Minibinder variants against an Ig-like domain of human obscurin-like protein 1

Target sequence: LALETTPSPLCVAPGEPVVLSCELSRAGAPVVWSHNGRPVQEGEGLELHAEGPRRVLCIQAAGPAHAGLYTCQSGAAPGAPSLSFTVQ

Starting binder, 68 residues: SSITFKEIREAADRIREIRRRQLPDADPDRPIGVAFAGRDKDGNPRFQFDTPLRDENGNERFQYKTLQ

The site lay mostly on the target's β-strands. The binder's first strand paired with the backbone of target V19, S21 and E23, its helix lay across target H49, E51, R54 and V56, and its third strand ran beside target L3 and T5. All structures and binding outcomes here were computed, not measured. Each trial was compared with the baseline, the best design up to that point, and mutations were carried forward only where stated.

Trial 1, D29E, left predicted binding about the same. Both acids hydrogen-bonded to target S25 from a binder loop, so the extra methylene seemed to add little.

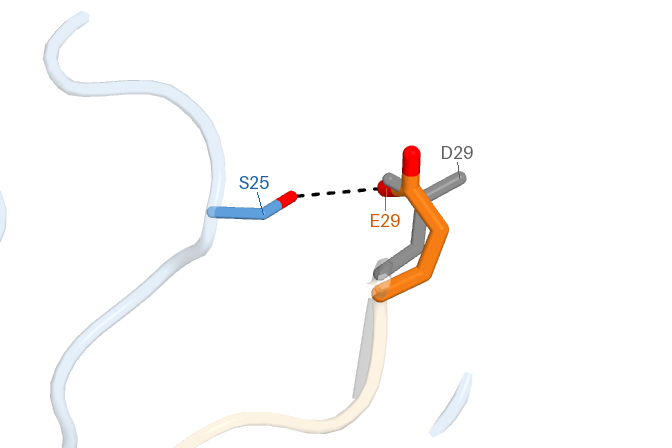
D29E beside target S25, with the old side chain gray, the new one orange and the target blue. Here and below, any dashes link polar atoms that lie close in one sampled model; some don't hold up in repeat predictions, and the text doesn't count them.

In trial 2, V34L with Q63M was predicted to bind more tightly and became the baseline. Binder position 34, on the first strand, kept its backbone hydrogen bond to target S21. On the third strand, Q63 had rested against target L3, whereas methionine only grazed L3 and E4. Binder I8 also gained contact with target V56, but neither mutation could be credited alone.

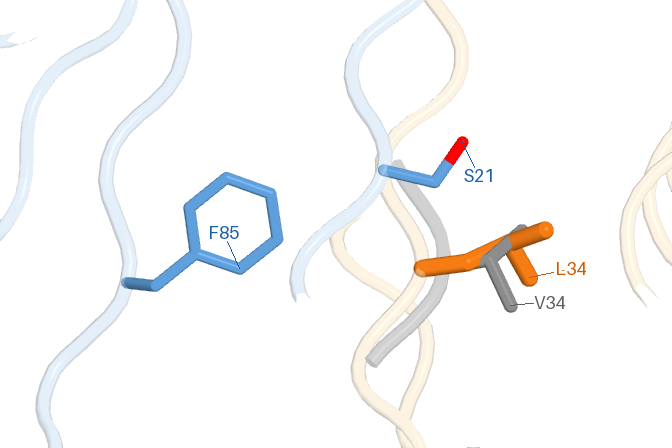
V34L with target S21 and F85.

Trial 3, A12T, was predicted to be harmless but no help. Alanine and threonine alike only brushed target E23 and R54 from the helix, and the new hydroxyl found no partner there.

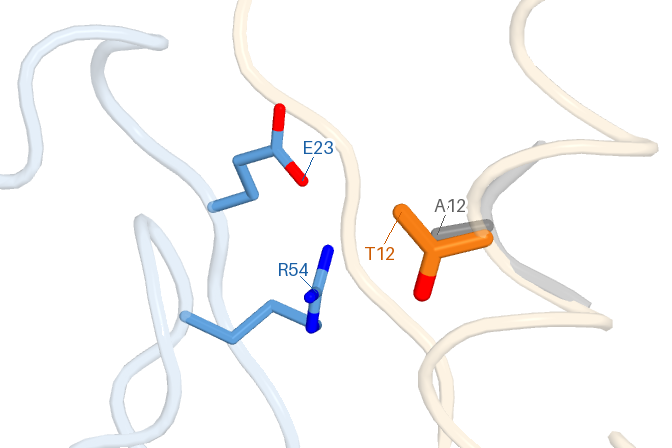
A12T with target E23 and R54.

Trial 4 combined R9P and L67F, and predicted binding was far weaker. The variant could not be placed reliably on the target. Binder R9 had formed a salt bridge with target E51 and lain against R54, while the binder's loop residue L67 had no lasting contact. Proline may have disrupted the helix, though it was not tested alone.

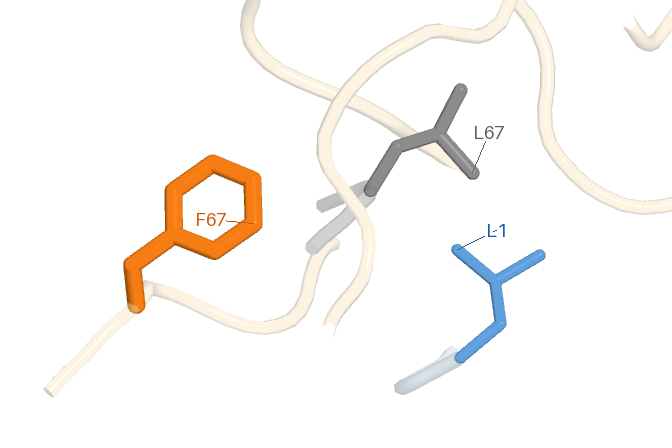
L67F near target L1, with the variant laid onto the baseline's pose.

Trial 5, I8L with D29M, made little difference to predicted binding. In the helix, leucine reached target V19 and S21 as well as V56. In the loop, methionine replaced a salt bridge to target R26 with packing. The gain and loss may have cancelled, or both may have been minor.

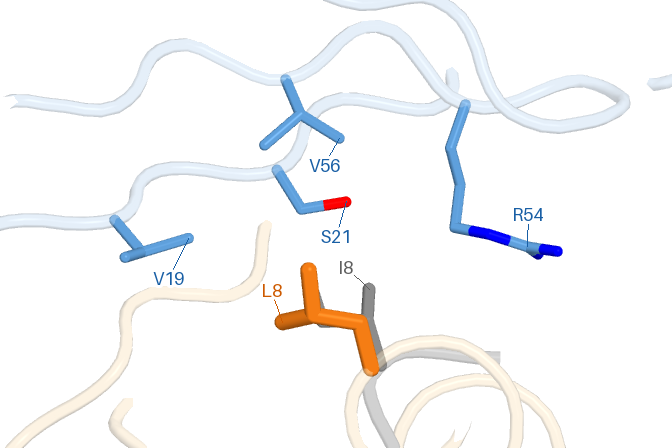
I8L with target V19, S21, R54 and V56.

In trial 6, R9I with F36D was predicted to be very harmful, and no dependable model of the complex emerged. Isoleucine removed the charge that had paired with target E51. Binder F36 had both packed against target V19 and bonded to its backbone. Aspartate, charged and a poor strand former, plausibly suited that spot badly, but either mutation could have been responsible.

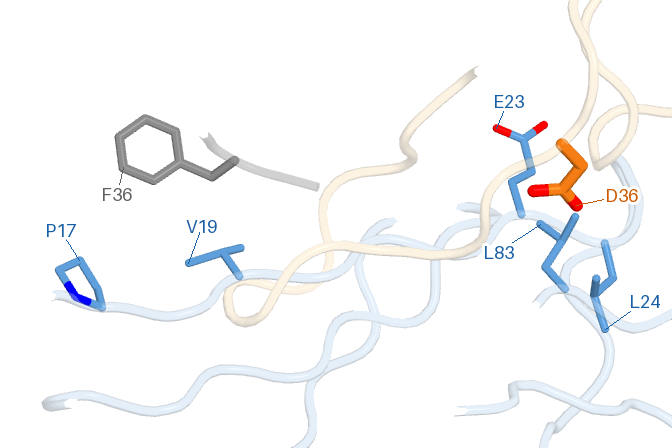
F36D laid onto the baseline's pose, with target residues including P17 and V19.

Trial 7, I18V, left predicted binding essentially unchanged. The shorter helix side chain lost its hold on target L1, suggesting that this contact was dispensable.

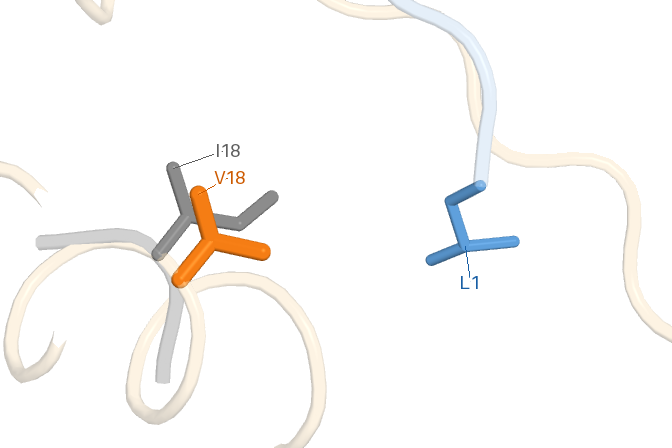
I18V with target L1.

Trial 8 paired I3P with K65L, and predicted binding was stronger, so both entered the baseline. Proline kept the binder loop's contact with target V19. On the third strand, lysine had touched only target L1, while leucine covered L1 and L3, a natural match for two nonpolar side chains. Nearby, binder F62 gained a backbone hydrogen bond with target T6, and binder Y64 settled against the same residue. A better-seated strand was a plausible explanation, although the mutations were not separated.

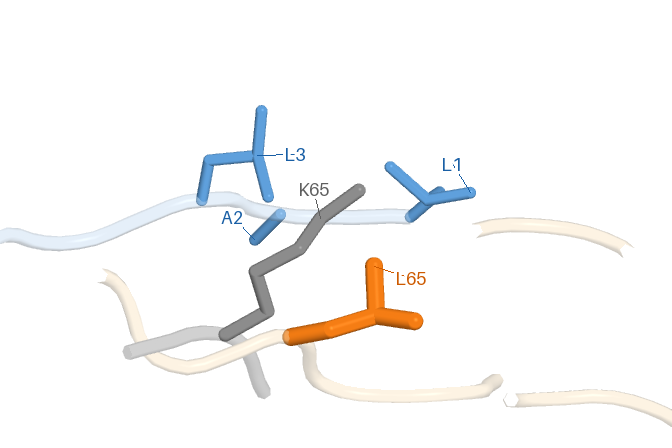
K65L with target L1, A2 and L3.

Trial 9, L34F with L53R, was expected to hurt binding. Phenylalanine kept the backbone bond to target S21 and added packing there. Binder L53, in a loop, had just reached target L3, but arginine made no lasting contact, and binder R61 came away from target T5. Either the ring's bulk or the new charge might have been the cost.

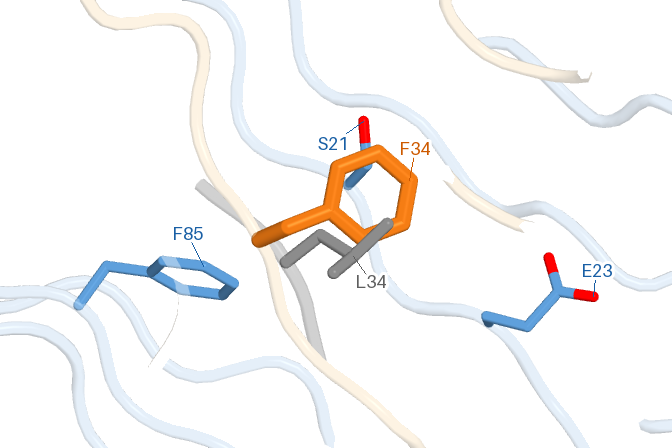
L34F with target S21, E23 and F85.

In trial 10, R9A with I32V was predicted to bind about as well as the baseline. Alanine gave up the salt bridge to target E51 and most contact with R54, while valine kept the first strand's backbone bond to target E23. Binder R9 had also held its positive charge close to target R54, so relief of that repulsion may have offset the loss.

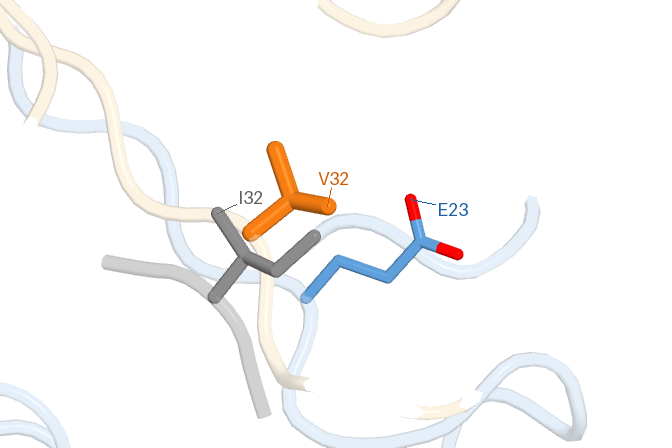
I32V with target E23.

Trial 11, L34A, had little effect on predicted binding. The bond to target S21 ran through the backbone and survived, suggesting that this position did not need leucine's bulk.

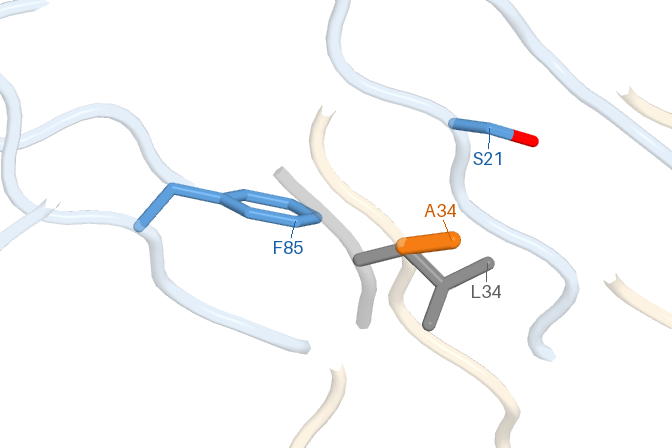
L34A with target S21 and F85.

Trial 12 combined L34A with Q68W and was predicted to be neutral. Alanine again kept the bond to target S21. At the binder's C-terminus, tryptophan lay against target L1, which glutamine had only skimmed, but covering the exposed chain end brought no evident benefit.

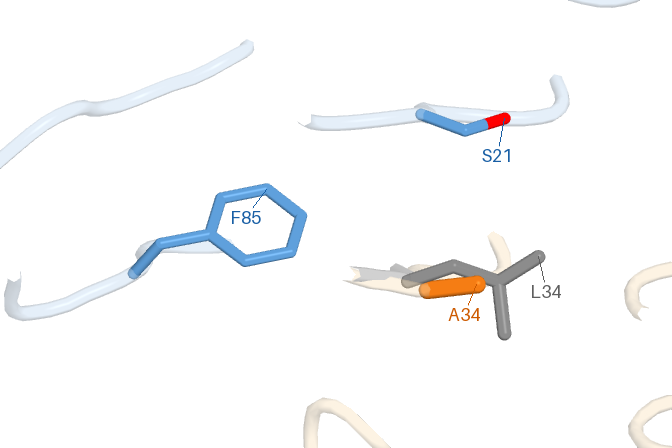
L34A, from the double mutant, with target S21 and F85.

With R16W and R61H in trial 13, predicted binding was much weaker. In the helix, tryptophan replaced the salt bridge to target E23 with a hydrogen bond and packing against E23 and S25. Histidine kept the binder loop's contact with target T5. The larger visible change was thus a bulky ring on a polar patch, though that did not establish it as the cause.

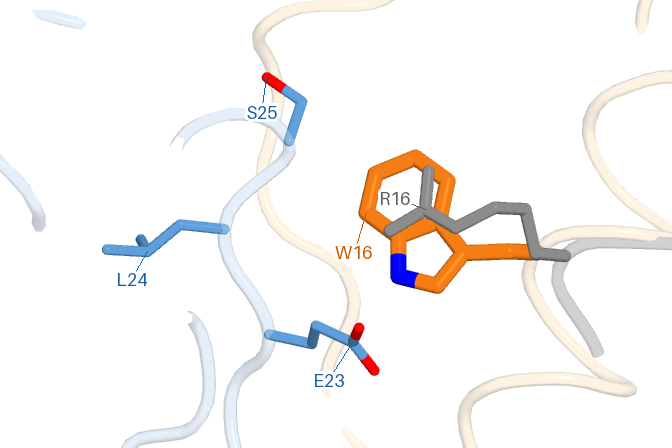
R16W with target E23, L24 and S25.

Trial 14, R9L with R46E, was expected to hurt binding badly. Leucine stayed against target R54 but lost the salt bridge to E51. On the second strand, binder R46 had been just within reach of target E4, and glutamate made no lasting contact. Since alanine had been tolerated at position 9, the lost bridge alone seemed insufficient, and reversing a charge near acidic E4 may have contributed.

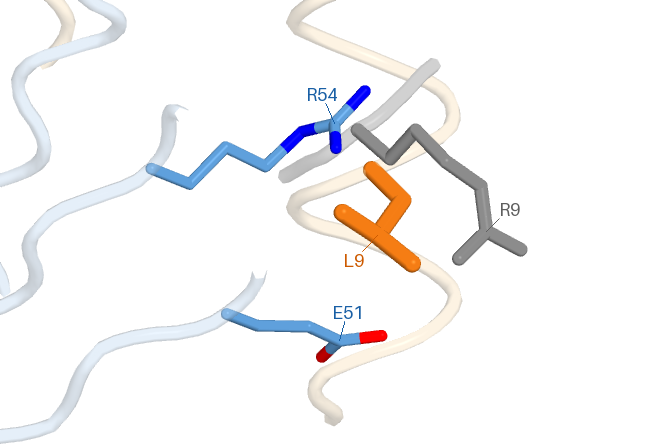
R9L with target E51 and R54.

Trial 15, P3L, left predicted binding about level. Leucine sat against target V19 as proline had. The salt bridges from binder R9 and R16 to target E51 and E23 both disappeared while packing appeared elsewhere, suggesting that neither bridge was indispensable.

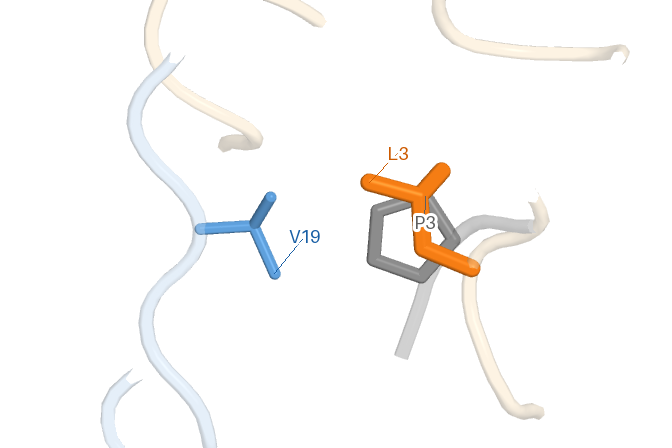
P3L with target V19.

In trial 16, I32Y with F36V was predicted to bind far more weakly, and its position on the target was uncertain. The original residues had held the two ends of the first strand through backbone bonds to target E23 and V19. Changing both may have unsettled that pairing.

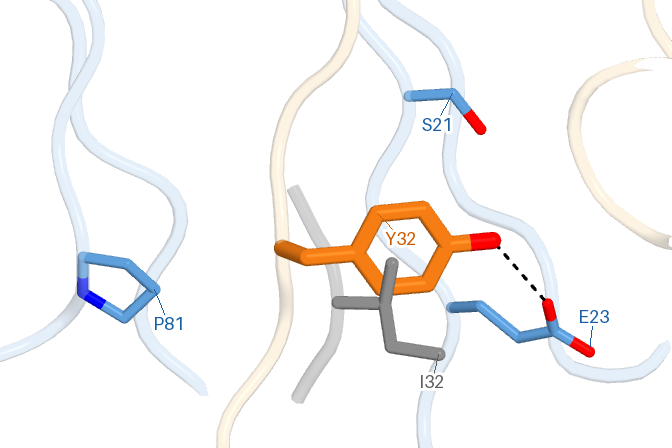
I32Y laid onto the baseline's pose, with target S21, E23 and P81.

Trial 17, F62Y, was predicted to be helpful and joined the baseline. Tyrosine preserved the third strand's backbone bond to target T6 and added packing against S8, while binder P31 gained contact with target A77. As the only mutation, it earned the credit. A hydroxyl-tipped ring may have suited the small polar serine, though no new hydrogen bond appeared.

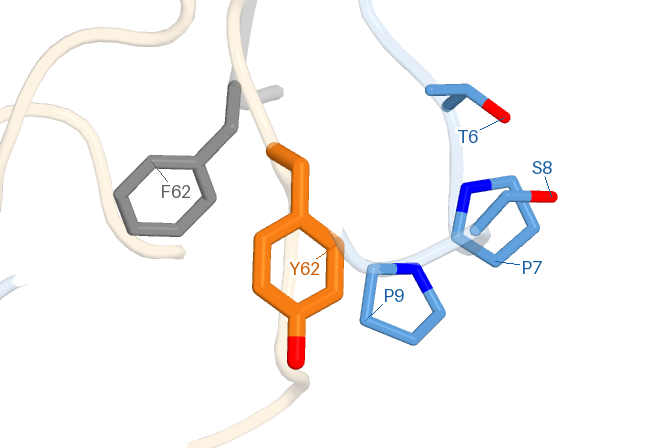
F62Y with target T6, P7, S8 and P9.

Trial 18, I32Y with T66Y, weakened predicted binding. Both positions kept their backbone bonds, to target E23 and A2 respectively. Binder Y32 added packing on target E23, and binder Y66 lay against target A2 and E4 and hydrogen-bonded to E4. These added contacts did not explain the decline. Both variants carrying I32Y fared poorly, which cast suspicion on it without isolating it.

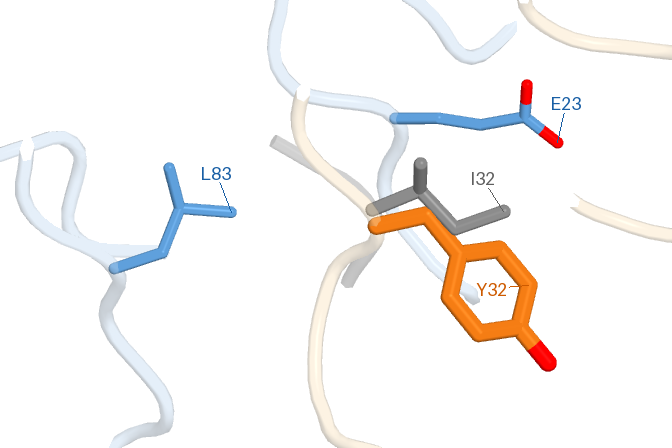
I32Y with target E23 and L83.

Trial 19, Q22V, was predicted to be harmful. Neither side chain made lasting contact with the target, yet binder R14, P31 and D50 lost contact with target L1, A77 and P81 respectively. The effect was presumably indirect, perhaps because β-branched valine fitted the helix poorly.

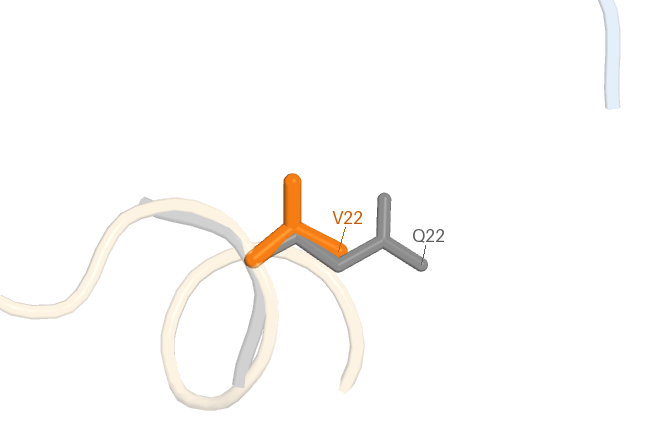
Q22V, with the old binder laid onto the new pose and no target residue close enough to draw.

The best design came from trial 17. It carried I3P, V34L, F62Y, Q63M and K65L, and was predicted to bind far more tightly than the starting binder.

Final sequence: SSPTFKEIREAADRIREIRRRQLPDADPDRPIGLAFAGRDKDGNPRFQFDTPLRDENGNERYMYLTLQ

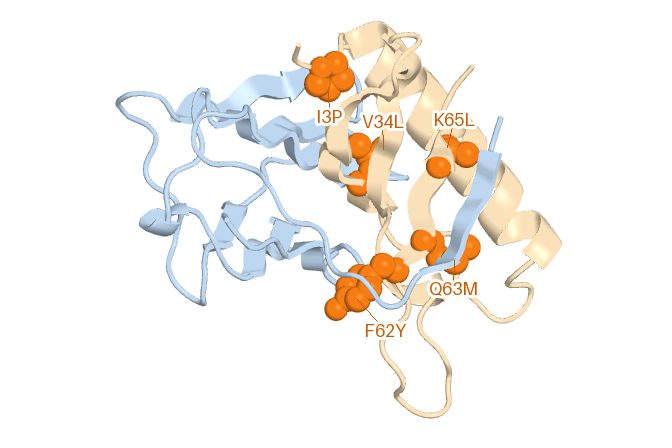
The final complex, with the target pale blue, the binder pale orange and side chains that differ from the start as orange spheres.

Overall, the predictions favored a binder that paired backbones with two target strands. Binder positions 32, 34 and 36 bonded to target E23, S21 and V19, and binder positions 62, 64 and 66 to target T6, E4 and A2. On the first strand, the better designs had isoleucine or valine at 32, leucine or alanine at 34, and phenylalanine at 36. On the third, they had tyrosine at 62 beside target S8, the clearest single preference, and nonpolar M63 and L65 over target L3 and L1. Binder F5, never varied, covered target H49, E51 and V56, and a nonpolar residue at binder position 3 met target V19. Binder R9 and R16 complemented target E51 and E23, although those salt bridges could be lost.

The predictions argued against valine at binder position 22. Less certainly, since these came in paired mutations, they disfavored aromatic rings at 16, 32 and 34, aspartate or valine at 36, proline or a large aliphatic residue at 9, and glutamate at 46. Extra contact alone was no reliable sign of stronger predicted binding.